Biochemist: How does a small protein grip a site that mixes greasy side chains, charges and a β-strand? Whatever polar groups it buries need partners to replace water. Our target is an NAD-dependent epimerase/dehydratase family protein from Bacilli.

Target sequence: MPLDANDPHKEPLCHYGKEKFKSELYLKKAYEEDGFPATIIMPGQISGAGWGIIGPWGNLVTTVIQDIADGKSITLPNLGMENIHHIHGEDVARLFYQAMIHRDKALGQSFHAVTGQSITLYGYARLLYDYFGKEAQISFLPWEEWQEQIADKAEVESAYLHLARSGAFDISRERELLDFQPRYSNVETIVAAIQSYVERGVISVEK

Starting 68-residue minibinder: MEKMDPEIKAKEVNGNELPSMKDLKPNDDYLVMILVSKEEAKLFIKALKEVVKEEQEEIEKELEEEEQ

The predicted pose of the binder on its target:
């Protein structure tokens, strides 16, 4: 069963998730004890045209995306089965708006700004090869060997944190309480960001 | 549904820097999101202002159609 945002017994294992969980608890306590009018919204990986995007390595490294665009082989960590929950920035904004107009249902509550869908690293890489019109050439390495391909320690940590949040989210509460209806799929969000990278020259495409 | 004209302000806060309840205006709300960077926050605030504007314009247009 997907995680319920209001389950008080959940506690994430990674450092980034622990900091978000502490902030959530603090705000819920302020609401319960003092009536502080807070609504907590926890987004997935926000993206879209003009945004940066967490790519198929689970971080902001763009060289893997450029390699795909060039039709070169890439290597994914483990079996490429970890998933990422992209959401369009406009849809996060729409959840904020829905929380505003449904104030009496939103106060003191936590909500996930995600689509309810995700993409595996493998599926993501295949999506990008298809987008660039190239044959997929994907191999795999255990995490320990794979991370040696990334020189920047911060990007290794970023990949670890994003991949550690692998799982599913259920947004039935967001739909039922706030009438939240994402307008973009996670695939559409990825494509918009990648198209923007090409238009801005972050990713070069040759004729 | 009535037209709203909310004043949207954003600031970076540490978790224990909430304003006093007595300093809040009626109907003030705090919508809290953990953002990664200042650049992402700028992109998001722009998106939020556009979404609010779009939705309020849609409500205004529906009210005008009901008056016809």
């Amino acid at each position: 069963m997907p995680l319920d945002a209001n389950d008080p017994h959940k506690e994430p294992l990674c450092h980034y998730g622990k900091e978000k969980f502490k902030s959530e608890l603090y705000l819920k306590k302020a609401y319960e004890e003092d009536g502080f009018p807070a609504t907590i919204i926890m987004p997935g990986q926000i993206s879209g045209a003009g945004w940066g995007i967490i790519g198929p390595w689970g971080n902001l490294v763009t060289t893997v995306i450029q390699d795909i665009a060039d039709g070169k082989s890439i290597t994914l960590p483990n079996l490429g089965m970890e998933n990422i929950h992209h959401i369009h920035g406009e849809d996060v904004a729409r959840l904020f708006y829905q929380a505003m107009i449904h104030r009496d249902k939103a106060l003191g509550q936590s909500f996930h700004a995600v689509t309810g869908q995700s993409i595996t690293l493998y599926g993501y890489a295949r999506l990008l090869y298809d987008y660039f019109g190239k044959e997929a050439q994907i191999s795999f390495l255990p995490w320990e060997e794979w991370q040696e391909q990334i020189a920047d320690k911060a990007e290794v940590e970023s990949a670890y944190l994003h991949l550690a949040r692998s799982g599913a989210f259920d947004i039935s509460r967001e739909r039922e309480l706030l009438d939240f209806q994402p307008r973009y799929s996670n695939v559409e969000t990825i494509v918009a960001a990648i198209q923007s990278y090409v238009e801005r020259g972050v990713i070069s495409v040759e004729k | 549904m009535e037209k709203m004209d909310p004043e949207i302000k954003a600031k970076e806060v540490n978790g224990n820097e909430l304003p006093s309840m007595k300093d809040l205006k009626p109907n003030d709300d705090y919508l809290v999101m953990i953002l990664v960077s200042k650049e992402e926050a700028k992109l998001f605030i722009k998106a939020l202002k556009e979404v609010v504007k779009e939705e309020q314009e849609e409500i205004e247009k529906e009210l005008e159609e009901e008056e016809q």

Structural biologist: All structures here are computed, and the binding outcomes are judged from those models rather than measured. Mutations are in the binder, and the residues they touch belong to the target.

Biochemist: The first round is E55D. This helix glutamate forms salt bridges with target R94 and R183 and rests on Y97. Does aspartate improve binding?

Structural biologist: No, predicted binding is worse, and no reliable pose emerges. Aspartate keeps the charge but may be too short to reach those partners.

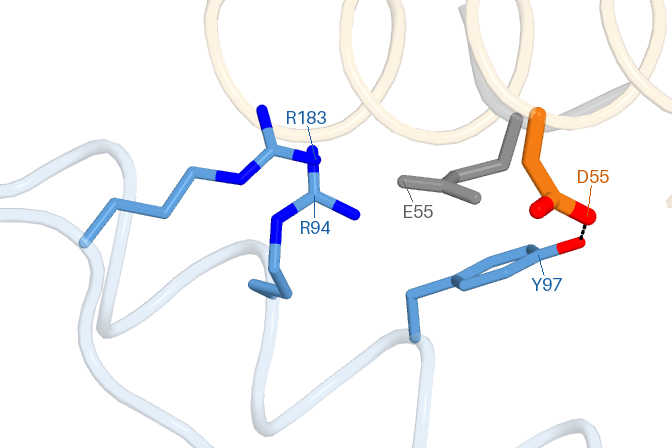
E55D near target R94, Y97 and R183, with the old side chain gray, the new one orange and target residues blue. These views use one predicted model apiece and draw its polar contacts as dashes; only those that persist from model to model count as bonds in the text.

Biochemist: Would I regret ordering D29E, L31M, F44W and E54F together? D29 pairs with target R103, L31 touches F96 and M100, F44 sits on V92, A93 and F96, and E54 pairs with R94 and R183, close to the like-charged E90.

Structural biologist: Probably; predicted binding is far worse, with no dependable pose. Tryptophan may crowd its site, and phenylalanine cannot form salt bridges, but no single mutation can be blamed.

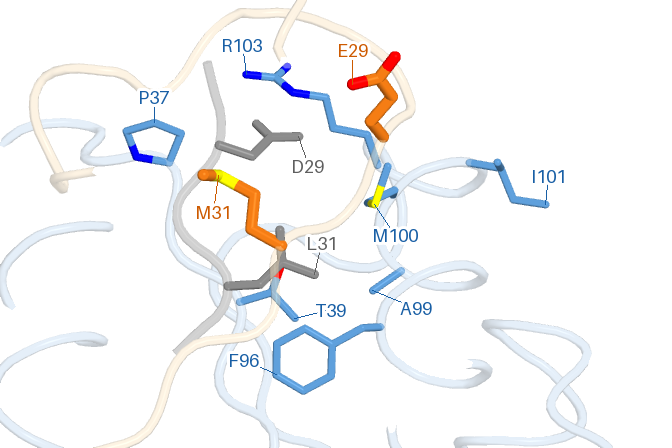
L31M and D29E, laid onto the parent's pose, near target F96, M100 and R103.

Biochemist: Rank L31F against the parent sequence, whose strand leucine lies on target F96 and M100.

Structural biologist: They look equivalent in the prediction. The ring keeps those contacts and adds T39 and A99, so extra bulk seems tolerated but unrewarded.

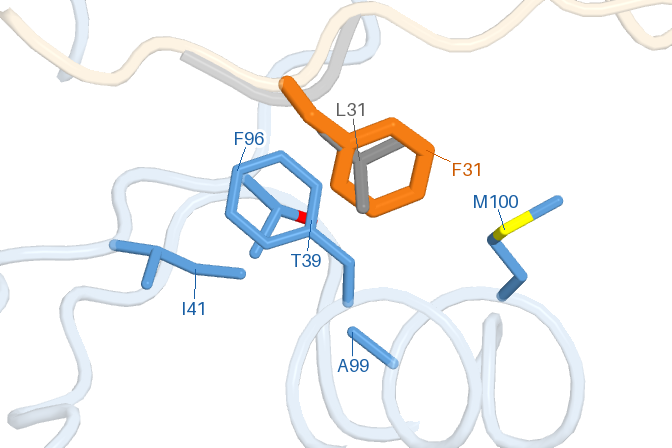
L31F beside target T39, F96, A99 and M100.

Biochemist: Does M33V help? That strand methionine nestles against target P43, V92 and F96.

Structural biologist: Yes, predicted binding goes up, and this becomes the parent sequence. V33 touches L27 and makes backbone hydrogen bonds with T39 and I41, as binder V32 does in the starting design. That suggests the strand slips by one residue, perhaps helped by valine's preference for β-structure. Binder D29 also trades its R103 salt bridge for a backbone hydrogen bond.

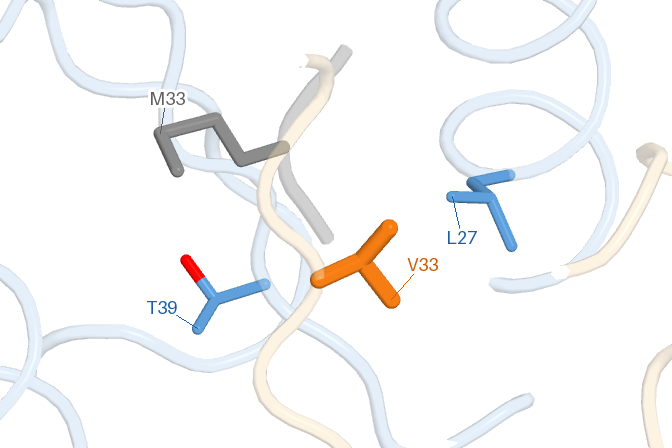
M33V near target L27 and T39, with the old binder laid onto the new pose.

Biochemist: Would I regret G15N, at a loop glycine that only grazes target S23?

Structural biologist: Not really; predicted binding is about unchanged. Asparagine hydrogen-bonds to S23 and the E19 backbone, which may merely replace bonds to water.

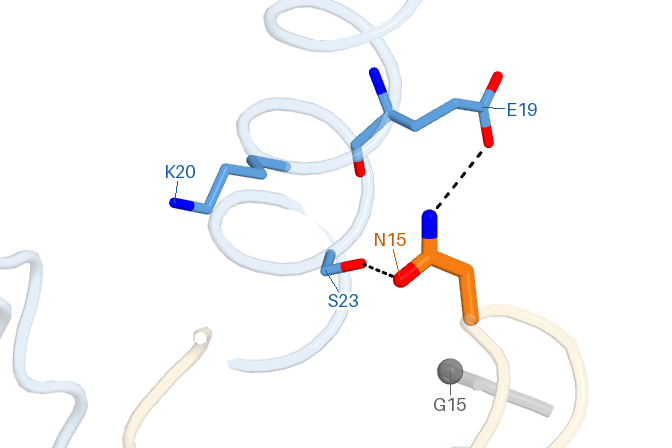
G15N near target E19, K20 and S23, with the old binder laid onto the new pose.

Biochemist: How does P6L, D28L, L43I and E55I rank as a set? P6 skims target M100, D28 brushes R103, L43 leans on W51, and E55 engages R94 and Y97.

Structural biologist: The parent sequence is predicted to bind far more strongly, and the variant has no convincing pose. Losing E55's salt bridge is a plausible cause, given E55D, though this round doesn't isolate it.

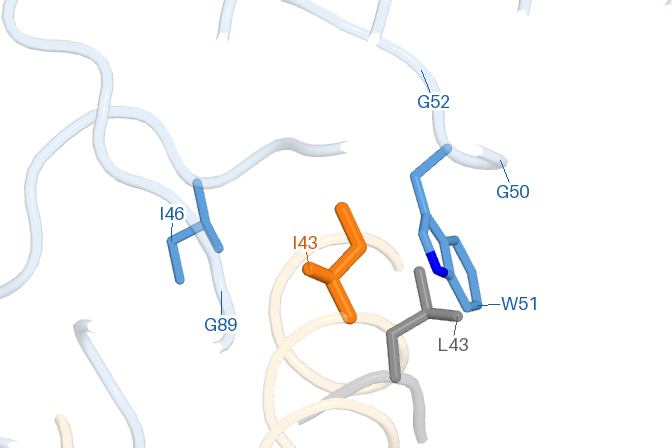
L43I near target I46, G50 and W51.

Biochemist: Do P6L, P19I, P26S and L43N improve binding? P6 and P19 scarcely reach target M100 and F36, P26 has a backbone hydrogen bond to R103, and L43 contacts W51.

Structural biologist: Yes, predicted binding rises sharply, and all four enter the parent sequence. L6 covers Y97 and M100, I19 grazes F96, S26 hydrogen-bonds to R103, and N43 stays on W51. Binder M4 gains Y97, while N14 and N16 reach E19 and Y16. Better burial of the hydrophobic patch may contribute, as may removing prolines from strands, but the credit belongs to the set.

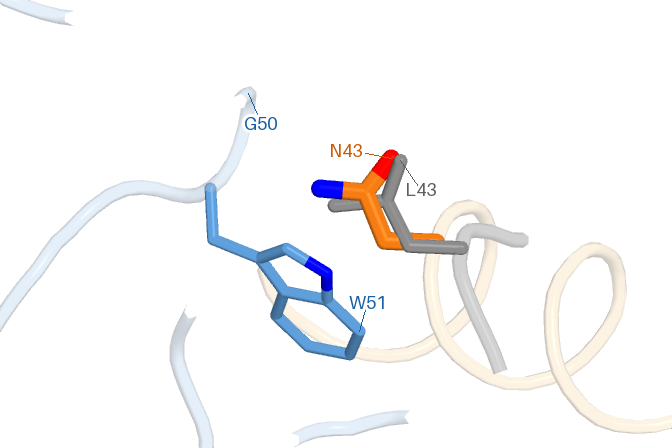
L43N beside target G50 and W51.

Biochemist: Is N43A an order I'd regret, with that asparagine resting on target W51?

Structural biologist: Not really; modelled binding holds steady. Alanine still touches W51, so the amide appears dispensable.

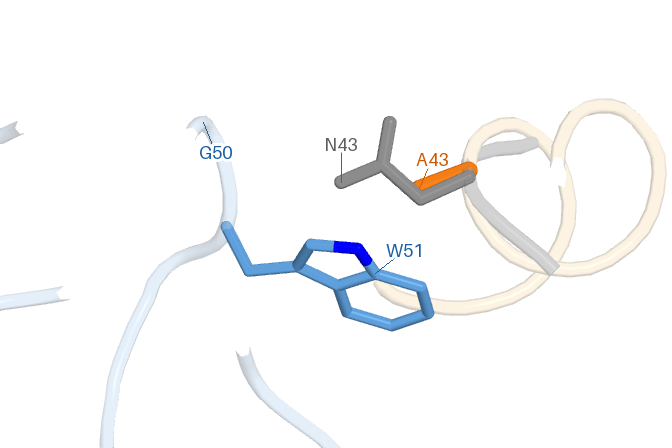
N43A beside target G50 and W51.

Biochemist: Rank Y30K, V33K, E40G and N43K together. Y30 packs against target P37, A38, T39, M100, R103 and L107, and hydrogen-bonds to T39 and the A99 backbone. V33 pairs with the target strand and touches I40; E40 and N43 flank W51.

Structural biologist: The parent sequence is predicted to be stronger. K30 retains only R103 and L107, placing like charges together. K33 keeps the strand pairing and gains a salt bridge to D34, G40 hardly reaches W51, and K43 touches G50 and W51. Losing the tyrosine's fit is my suspect, though the mutations come together.

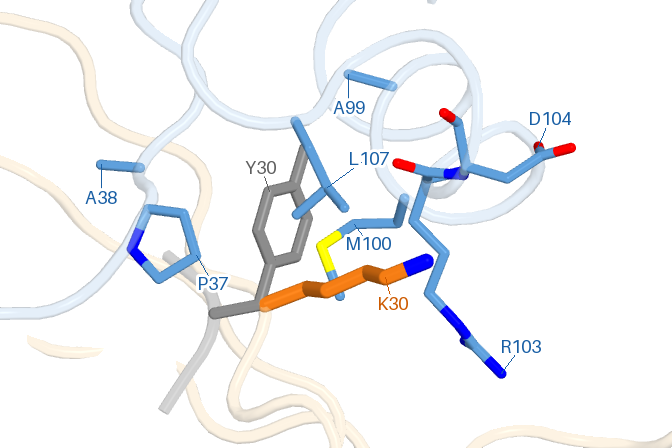
Y30K among target P37, A38, M100, R103 and L107.

Biochemist: Do N16L, L35Y, E40Q and V51I make it bind better? The current residues touch target Y16, K20, W51, and A93 with R94, respectively.

Structural biologist: No, predicted binding stays about the same. L16 adds K20, Y35 lies along S23, E24 and L27, and Q40 and I51 keep the same partners. These positions may be permissive, or gains and losses may cancel.

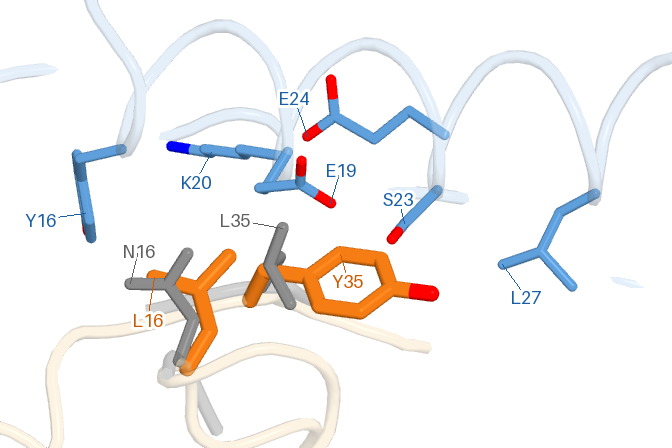
L35Y and N16L near target Y16, K20, S23, E24 and L27.

Biochemist: Would I regret M4A, L6K, S26V and V32D? M4 and L6 cover target Y97 and M100, with M4 also on I101. S26 hydrogen-bonds to R103, and V32 tucks against I41, F96, A99 and M100.

Structural biologist: Probably; predicted binding drops steeply, leaving no trustworthy pose. Burying aspartate among nonpolar groups would be costly, and the other mutations remove hydrophobic cover or a hydroxyl. Any could contribute.

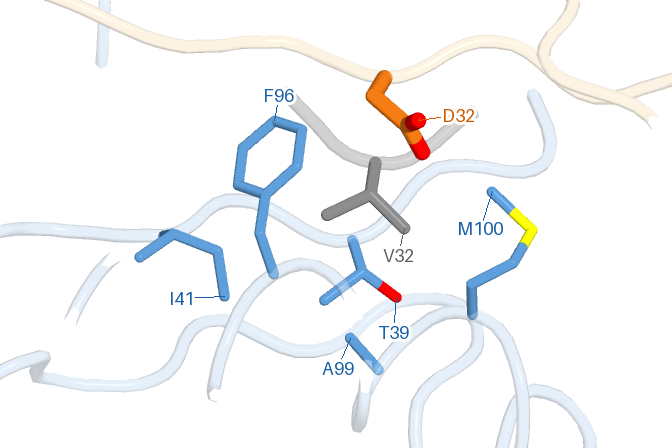
V32D, laid onto the parent's pose, near target I41, F96, A99 and M100.

Biochemist: Which is stronger, D28P or the parent sequence, where this loop aspartate forms a salt bridge with target R103?

Structural biologist: Neither, by prediction. Proline makes no lasting contact and binder S26 loses its hydrogen bond, while binder N27 settles against R103. The loop seems able to adjust.

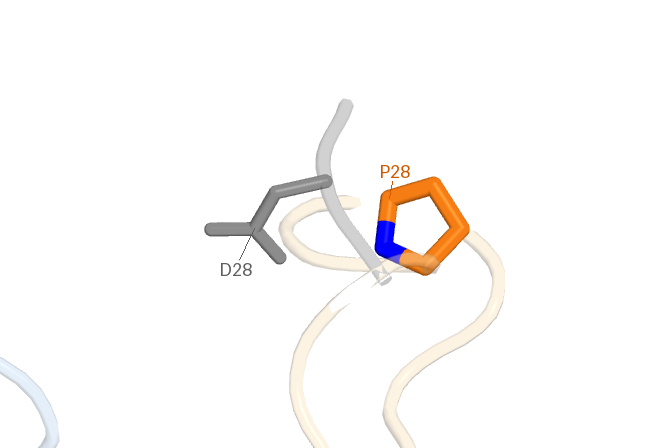
D28P, with the old binder laid onto the new pose and no target residue close enough to draw.

Biochemist: Does D28Q, replacing that same R103 partner, improve binding?

Structural biologist: No, it is predicted to be about level. Glutamine rests against R103, without the salt bridge or S26's hydrogen bond. Both substitutions suggest that this charge pair contributes little.

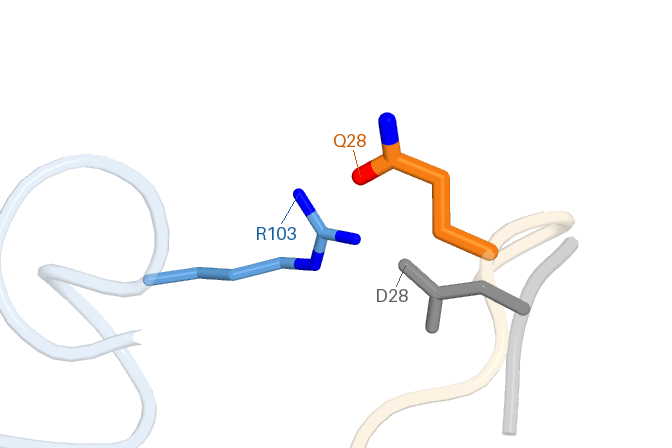
D28Q beside target R103.

Biochemist: Would I regret E54D, shortening a helix glutamate paired with target R94?

Structural biologist: Not really; expected binding is essentially unchanged. D54 has no persistent target contact, so that bridge seems optional, perhaps because binder E55 also serves R94.

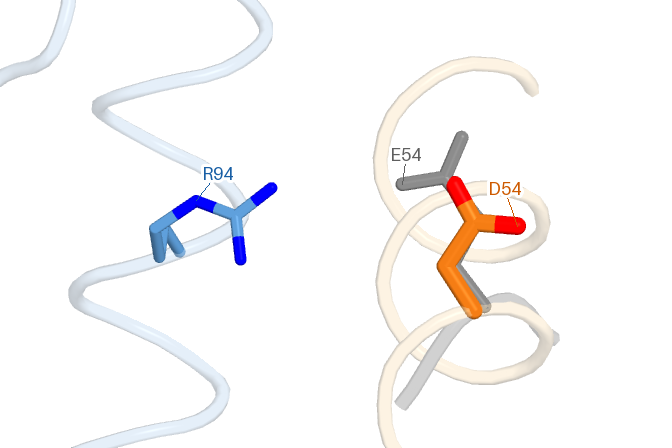
E54D near target R94.

Biochemist: Rank L6A, K22L, L31Y and L48F together. L6 covers target Y97 and M100, and K22 grazes M100. L31 touches F36 and makes backbone hydrogen bonds with P37 and T39, while L48 sits on A93 and F96.

Structural biologist: The parent sequence comes out stronger in the prediction. A6 loses steady contact, L22 and Y31 keep the same partners, and F48 adds Y97. Binder M4 loses I101, and binder Q56 loses its hydrogen bond to Y97. Weakened packing around Y97 could explain it, whether from the smaller alanine or the bulkier phenylalanine.

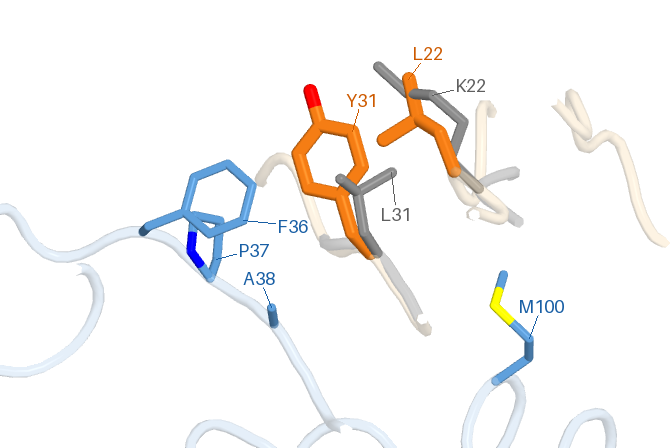
L31Y and K22L near target F36, P37 and M100.

Biochemist: Which design is best overall?

Structural biologist: The one carrying M33V, P6L, P19I, P26S and L43N. It is predicted to bind far better than the start, with a confidently modelled interface.

Final sequence: MEKMDLEIKAKEVNGNELISMKDLKSNDDYLVVILVSKEEAKNFIKALKEVVKEEQEEIEKELEEEEQ

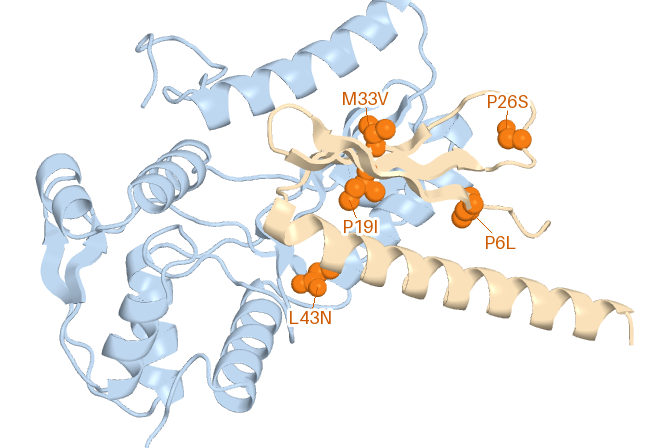
The final complex, with the target pale blue, the binder pale orange and side chains that differ from the start as orange spheres.

Biochemist: So what does this target want?

Structural biologist: The predictions favor a strand that pairs through binder L31 and V33 with the backbone of target P37, T39 and I41. Beside it, they favor nonpolar side chains at binder 4, 6, 21, 32, 34, 44 and 48, covering the surface around target F96, Y97 and M100. Binder Y30 supplies both a ring for packing and hydrogen bonds, and position 55 favors glutamate, long enough to reach target R94. Binder 15, 28, 43 and 54 tolerate some change, and extra contacts alone need not help.

The models argue against shortening E55. More tentatively, since the evidence comes from combined mutations, avoid trimming the hydrophobic cover, putting charge at binder 6 or 32, or swapping Y30 for a lysine next to target R103.